# Mutations in a minibinder against AF_1993

The starting design is a 93-residue minibinder that lays its second strand alongside a strand of AF_1993, an uncharacterized protein from Archaeoglobus fulgidus, while its first helix reaches the target's N-terminal helix. All structures and outcomes are computed rather than measured, with changes in binding reflecting how a structure prediction model rates each variant's interface.

Target sequence: NYYYEANYDKELVAYDEGVFNDRVHFTSELLGPGTYRIIAGGTGIVEDIEIIDRSGNVVAKHEDTTNLLYGSSNSFVVRVNYAPPNPGEEYEATIEIYRYVEK

Starting binder sequence: SKVRIVIKITADSAEEAWRLKAEILRFALELARKLGIFFRWKIKFEDGRDEIEIFVEAEDPEVAREFAKKIEQLAREIADQMGVKVEITIEVE

Co-folded model of the target and the binder:
């Protein structure tokens, strides 16, 4: 992953955080074409990271990672679904999305 | 038509592996523009090797297959020129 960091600038394009006690999701603005790093975090459970096309269709679902390096030649939306670690328990949820741009 | 291209890269350095992926993506973006299609990609490290997965969906299955074939041809050519080993799998759905 160092090649991208050495040869590309990372631009933060989305950031959010909050404290919750129920299932919630984060939905990004429409992101333009490019390569993105999507990092979902916090103290809760990240159930999945979904990629949604301009028509609203889920075109990819990633259930086994919270740090995804993903790209598209078209615009797309990122949706991250979170759940409490135990029913009703307070948890933190965070999302960071970076776009890689050539230096 | 849905096509998935998996390119597994074995290189002497991480820099060589990323350079190959960057060249493949640069070519793929130009080719997709010419063919009027879109594609997506996922980059990961699996089984000790760098990997790029490319996903294309096109109305015309011949266009999707042409895209995949040309990407494979380019990837093999650049990898050979760089002295980098690749394993390429194309899955059609």

Binder residues Phe39, Trp41 and Ile43 form backbone hydrogen bonds with target residues Ser73, Gly71 and Leu69, respectively. Between them, Arg40 and Lys42 project from the other face of the binder strand. On the binder's first helix, Trp18 rests against target Tyr3 and Tyr4. Each candidate is made from, and compared with, the parent sequence, meaning the best design so far.

## R40M and W41Y

Binder Arg40 contacts target Val59, Tyr70 and Ser72, hydrogen-bonding to Tyr70, while Trp41 covers target Gly34, Thr35 and Gly71 through Ser73, hydrogen-bonding to Thr35. With methionine and tyrosine in their places, predicted affinity decreases sharply. The candidate cannot be placed reliably on the target, and the effects of the two mutations cannot be separated.

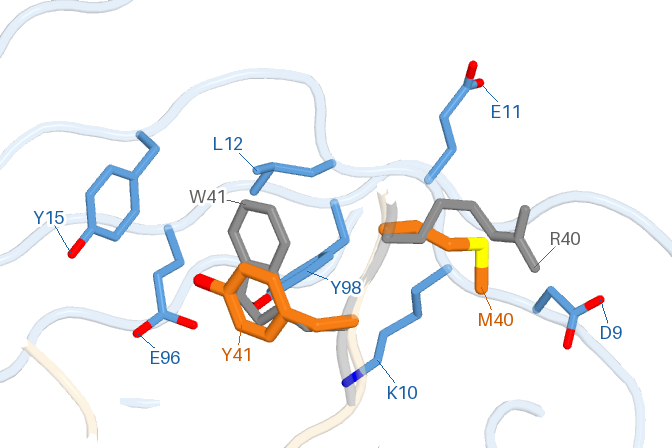
W41Y and R40M near target Asp9 through Leu12 and Tyr15, with the old binder overlaid on the new pose, old side chains in gray, new ones in orange and target residues in blue. Each close-up shows one of several predicted models, with close polar atoms joined by dashes; the discussion ignores those that don't recur across predictions.

## F39S, R40F and W41F

Serine replaces binder Phe39, which lies against target Ser73, and phenylalanines replace Arg40 and Trp41. The modelled interaction gets much weaker, leaving no dependable pose. Phenylalanine cannot reproduce the side-chain hydrogen bonds to target Tyr70 or Thr35, which may contribute.

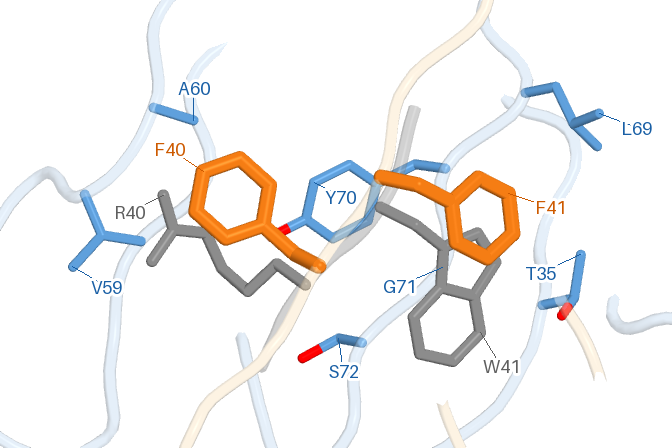
W41F and R40F with target Thr35, Val59 and Leu69 through Ser72.

## R40G and K42L

Here binder Arg40 loses its side chain, and Lys42, which touches target His62 and Leu68, becomes leucine. Predicted binding is greatly reduced, and the binder's position is uncertain. This face of the strand may need long polar side chains, and glycine could also loosen the strand itself.

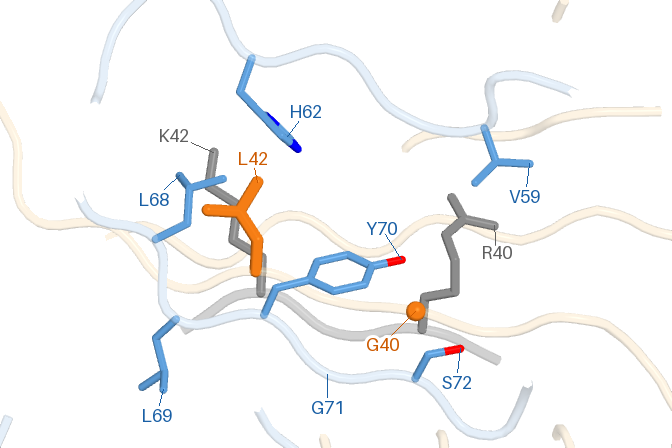
K42L and R40G with target Val59, His62, Leu68 and Tyr70.

## K21L, W41Y and F45I

This candidate changes binder Trp41, beside target Thr35, together with Lys21 and Phe45, neither of which contacts the target consistently. It is predicted to bind more tightly and becomes the parent sequence.

Tyr41 still hydrogen-bonds to target Thr35 and adds a bond to the backbone of Gly34. Ile45 meets target Tyr4 and Leu69, while Leu21 makes no lasting contact. Both the polar and the hydrophobic additions could help, but neither is isolated. Since tyrosine is acceptable here, suspicion for the first candidate's decline falls on R40M.

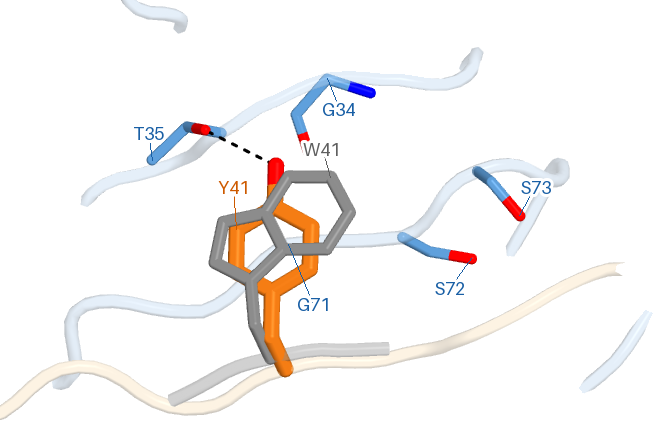
W41Y with target Gly34, Thr35 and Gly71 through Ser73.

## R40Y, Y41W and I45F

Tyrosine replaces binder Arg40 at target Val59 and Tyr70, while Tyr41 and Ile45, with their contacts to target Gly34 and Tyr4, revert to the starting residues. Together the mutations are predicted to destabilize the complex severely, and no clear arrangement emerges. The starting design docks with Trp41 and Phe45, so losing arginine is the likeliest cause.

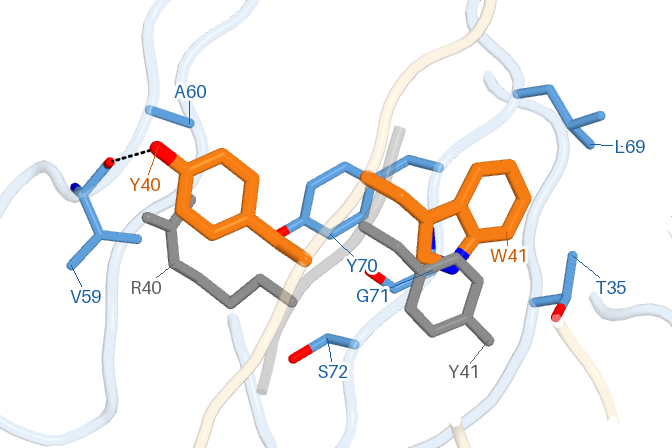
Y41W and R40Y with target Thr35, Val59 and Tyr70.

## A14I, W18I and R26H

On the binder's first helix, Ala14 has no regular partner, Trp18 now lies against target Tyr4 and Tyr8, and Arg26 forms a salt bridge with target Glu102. With all three replaced, the candidate is predicted to bind far more weakly and has no well-defined pose. Loss of the aromatic ring or the salt bridge could be responsible, as could placing β-branched isoleucines in a helix.

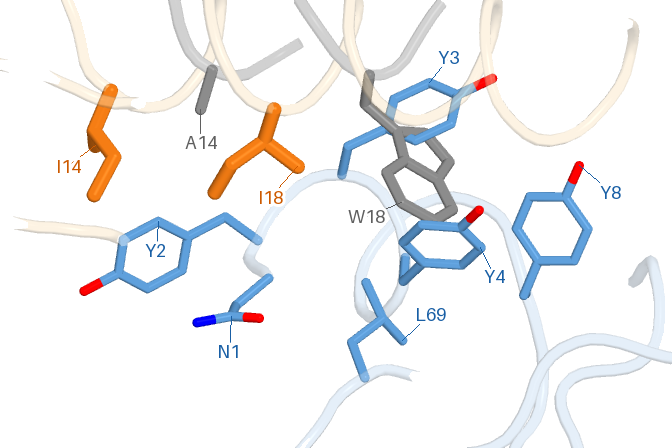
W18I and A14I with target Tyr3, Tyr4 and Tyr8.

## A14P, A22E and F39I

Binder Ala14 makes no consistent contact, Ala22 only grazes target Tyr8, and Phe39 leans on target Ser73. When they become proline, glutamate and isoleucine, predicted affinity increases, and all three mutations are carried forward.

Pro14 sits against target Tyr3. Glu22 contacts and hydrogen-bonds to target Tyr8, although it approaches the like-charged target Glu102. Ile39 keeps the backbone pairing with Ser73 without the packing, while binder Leu29 loses its Ser73 contact and Tyr41 its bond to Gly34. The new helix contacts plausibly outweigh these losses, though no single mutation can be credited.

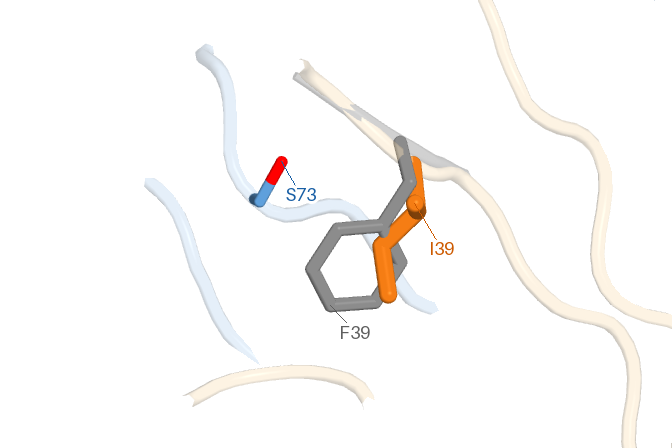
F39I beside target Ser73.

## W18L

Binder Trp18, now spanning target Tyr3, Tyr4 and Tyr8, is changed to leucine. Predicted binding is essentially unchanged, and the parent sequence stays. Leu18 retains Tyr3 and Tyr4 but not Tyr8, suggesting that a smaller hydrophobic side chain can do much of tryptophan's work.

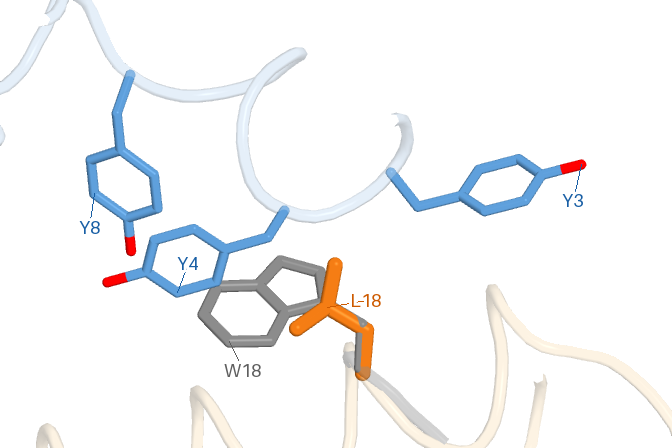
W18L with target Tyr3, Tyr4 and Tyr8.

## W18F

The same tryptophan, against the same target tyrosines, becomes phenylalanine. The modelled interaction gets stronger, and the mutation is kept. Phe18 contacts target Tyr3, Tyr4 and Asn7. Elsewhere in the binder, Ile43 reaches target Tyr4, Tyr41 regains its bond to Gly34, and Glu22 is no longer close to Glu102. A single ring may let the surfaces settle together while preserving aromatic packing that leucine lacks.

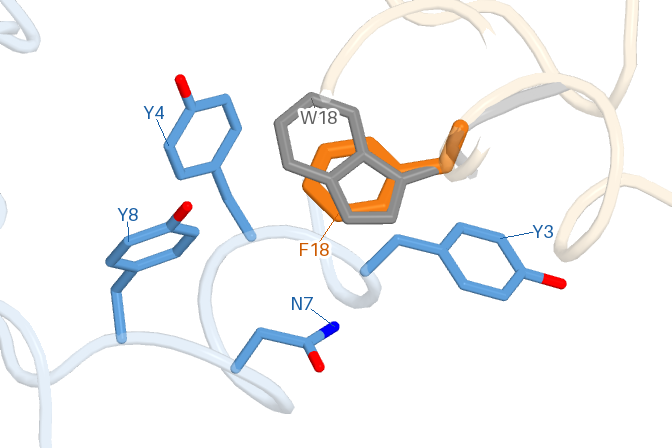
W18F with target Tyr3, Tyr4, Asn7 and Tyr8.

## D50L

Asp50, on the binder's third strand, has no persistent target contact. Replacing it with leucine reduces predicted binding, so aspartate stays. Leu50 also finds no partner. Binder Glu15 gains a backbone hydrogen bond to target Tyr3, but Pro14 loses its contact with Tyr3 and Phe18 with Asn7, hinting at an unfavorable shift of the helix.

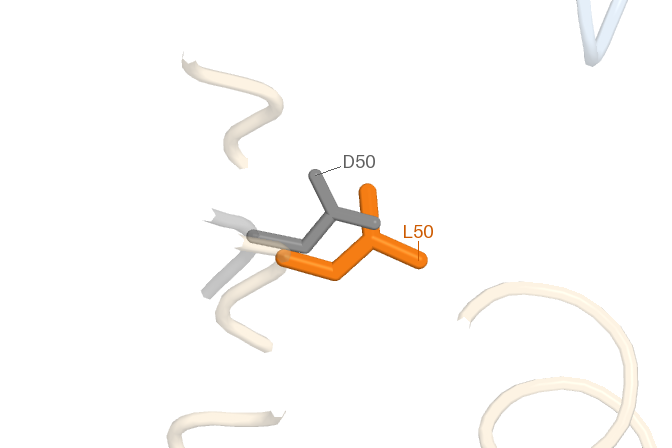
D50L, with no target residue near enough to be drawn.

## D50F

Phenylalanine next takes the place of the unengaged binder Asp50. This mutation is predicted to stabilize the complex and enters the parent sequence. Phe50 rests against target Tyr3, while binder Glu15 gives up its packing there. Given the leucine result, the benefit probably comes from a ring that reaches the tyrosine, rather than from simply removing a charge.

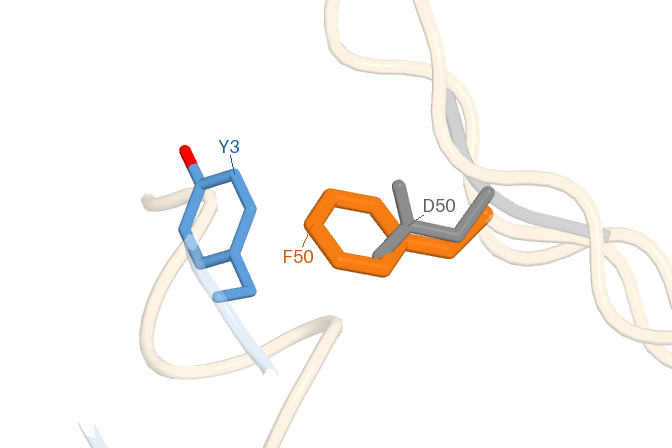
D50F beside target Tyr3.

## Y41T

Binder Tyr41 hydrogen-bonds to target Gly34 and Thr35 and lies over Gly71 and Ser72. With threonine in its place, predicted affinity decreases steeply, and the binder can no longer be docked with confidence. Threonine has a hydroxyl too, but is presumably too short to reach those partners or to fill the space above Gly71, which has no side chain.

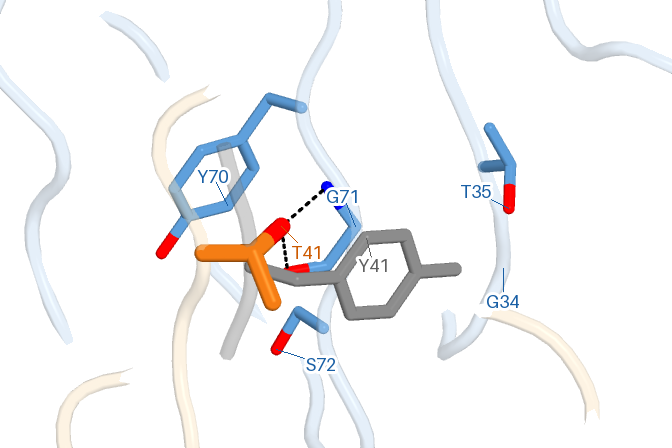
Y41T with target Gly34, Thr35 and Tyr70 through Ser72.

## K42H

Binder Lys42 now lies along target His62, Leu68 and Tyr70 and forms a salt bridge with Asp64. Histidine leaves predicted binding about the same and is not adopted. His42 preserves the packing without the salt bridge. Gains elsewhere, including a hydrogen bond from binder Arg40 to the backbone of target Val59, may compensate.

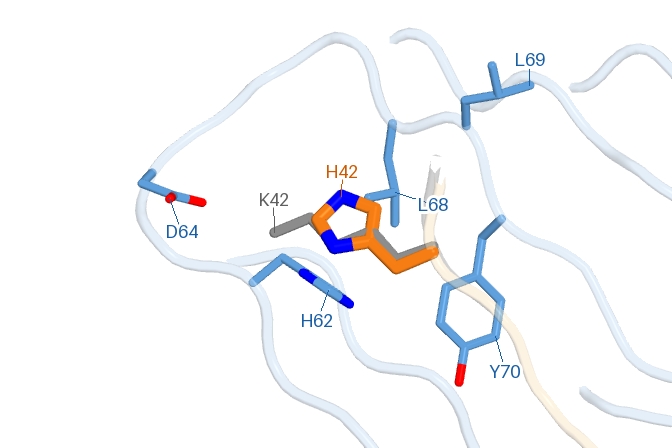
K42H with target His62, Asp64, Leu68 and Tyr70.

## K42R

The same lysine, paired with target Asp64, becomes arginine. Predicted binding is improved, making this candidate the parent sequence. Arg42 keeps the same packing partners and salt bridge, so the contacts alone do not explain the gain. Its flat guanidinium group may simply fit this site better.

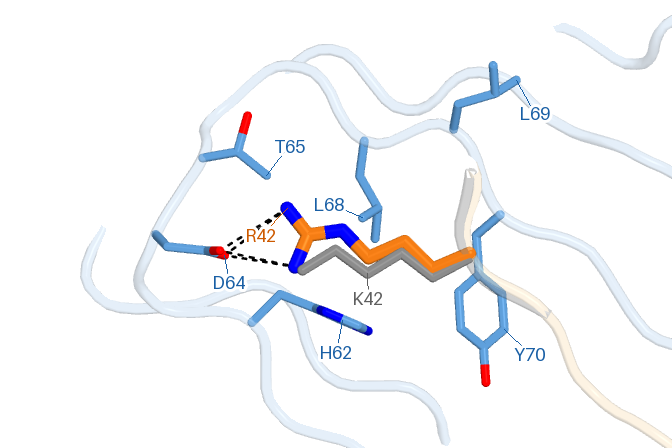
K42R with target His62, Asp64, Leu68 and Tyr70.

## F18L and I43K

Binder Phe18 contacts target Tyr3, Tyr4 and Asn7, while Ile43 touches target Tyr4 and Leu69 and pairs with the latter's backbone. With leucine and lysine substituted, the modelled interaction gets far weaker. The binder adopts a different pose, in which Leu18 has no regular contact and Lys43 forms a salt bridge and backbone pairing with target Glu17. Leucine is tolerated at position 18 in an earlier parent sequence, so the likelier cause is a charge at the hydrophobic site of Ile43.

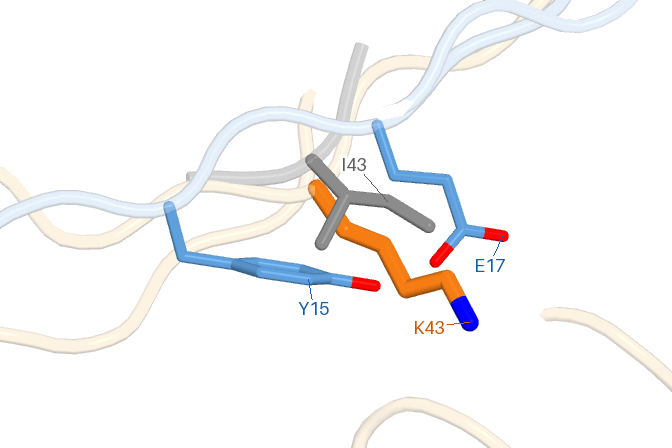
I43K near target Tyr15 and Glu17, with the old binder overlaid on the new pose.

## The resulting design and the target's preferences

The best design overall is the K42R candidate, which is predicted to bind far more tightly than the starting design and has a confidently modelled interface. It carries A14P, W18F, K21L, A22E, F39I, W41Y, K42R, F45I and D50F.

Final binder sequence: SKVRIVIKITADSPEEAFRLLEEILRFALELARKLGIFIRYRIKIEDGRFEIEIFVEAEDPEVAREFAKKIEQLAREIADQMGVKVEITIEVE

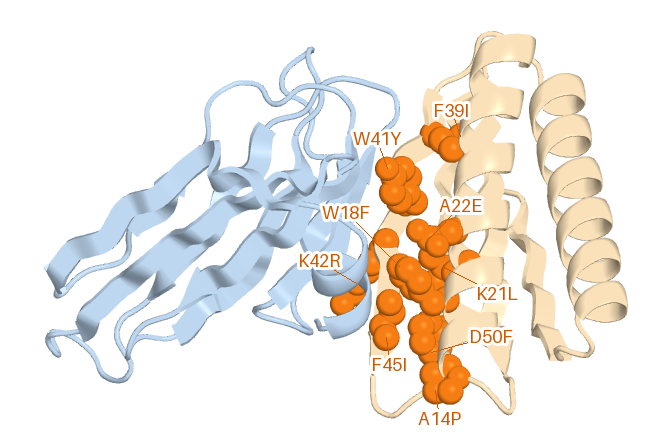
The whole final complex, with the target in pale blue, the binder in pale orange and side chains that differ from the start as orange spheres.

The predictions favor a binder strand paired through positions 39, 41 and 43 with target Ser73, Gly71 and Leu69. Position 41 suits a large aromatic residue that can hydrogen-bond, with tyrosine reaching both Gly34 and Thr35 of the target. On the opposite face, arginine is favored at position 40, against target Val59 and Tyr70, and at 42, beside target Asp64. Every candidate lacking Arg40 fares far worse, although each also carries other mutations.

Around the target's N-terminal tyrosines, the predictions favor phenylalanine at binder positions 18 and 50 and hydrophobic side chains such as isoleucine at 43 and 45. Pro14 and Glu22 add contacts there, though they, like Ile45, are supported only in combination. The changes to avoid, according to these predictions, are a short side chain at 41, leucine at 50 and, less certainly, loss of Arg40 or a charge at 43.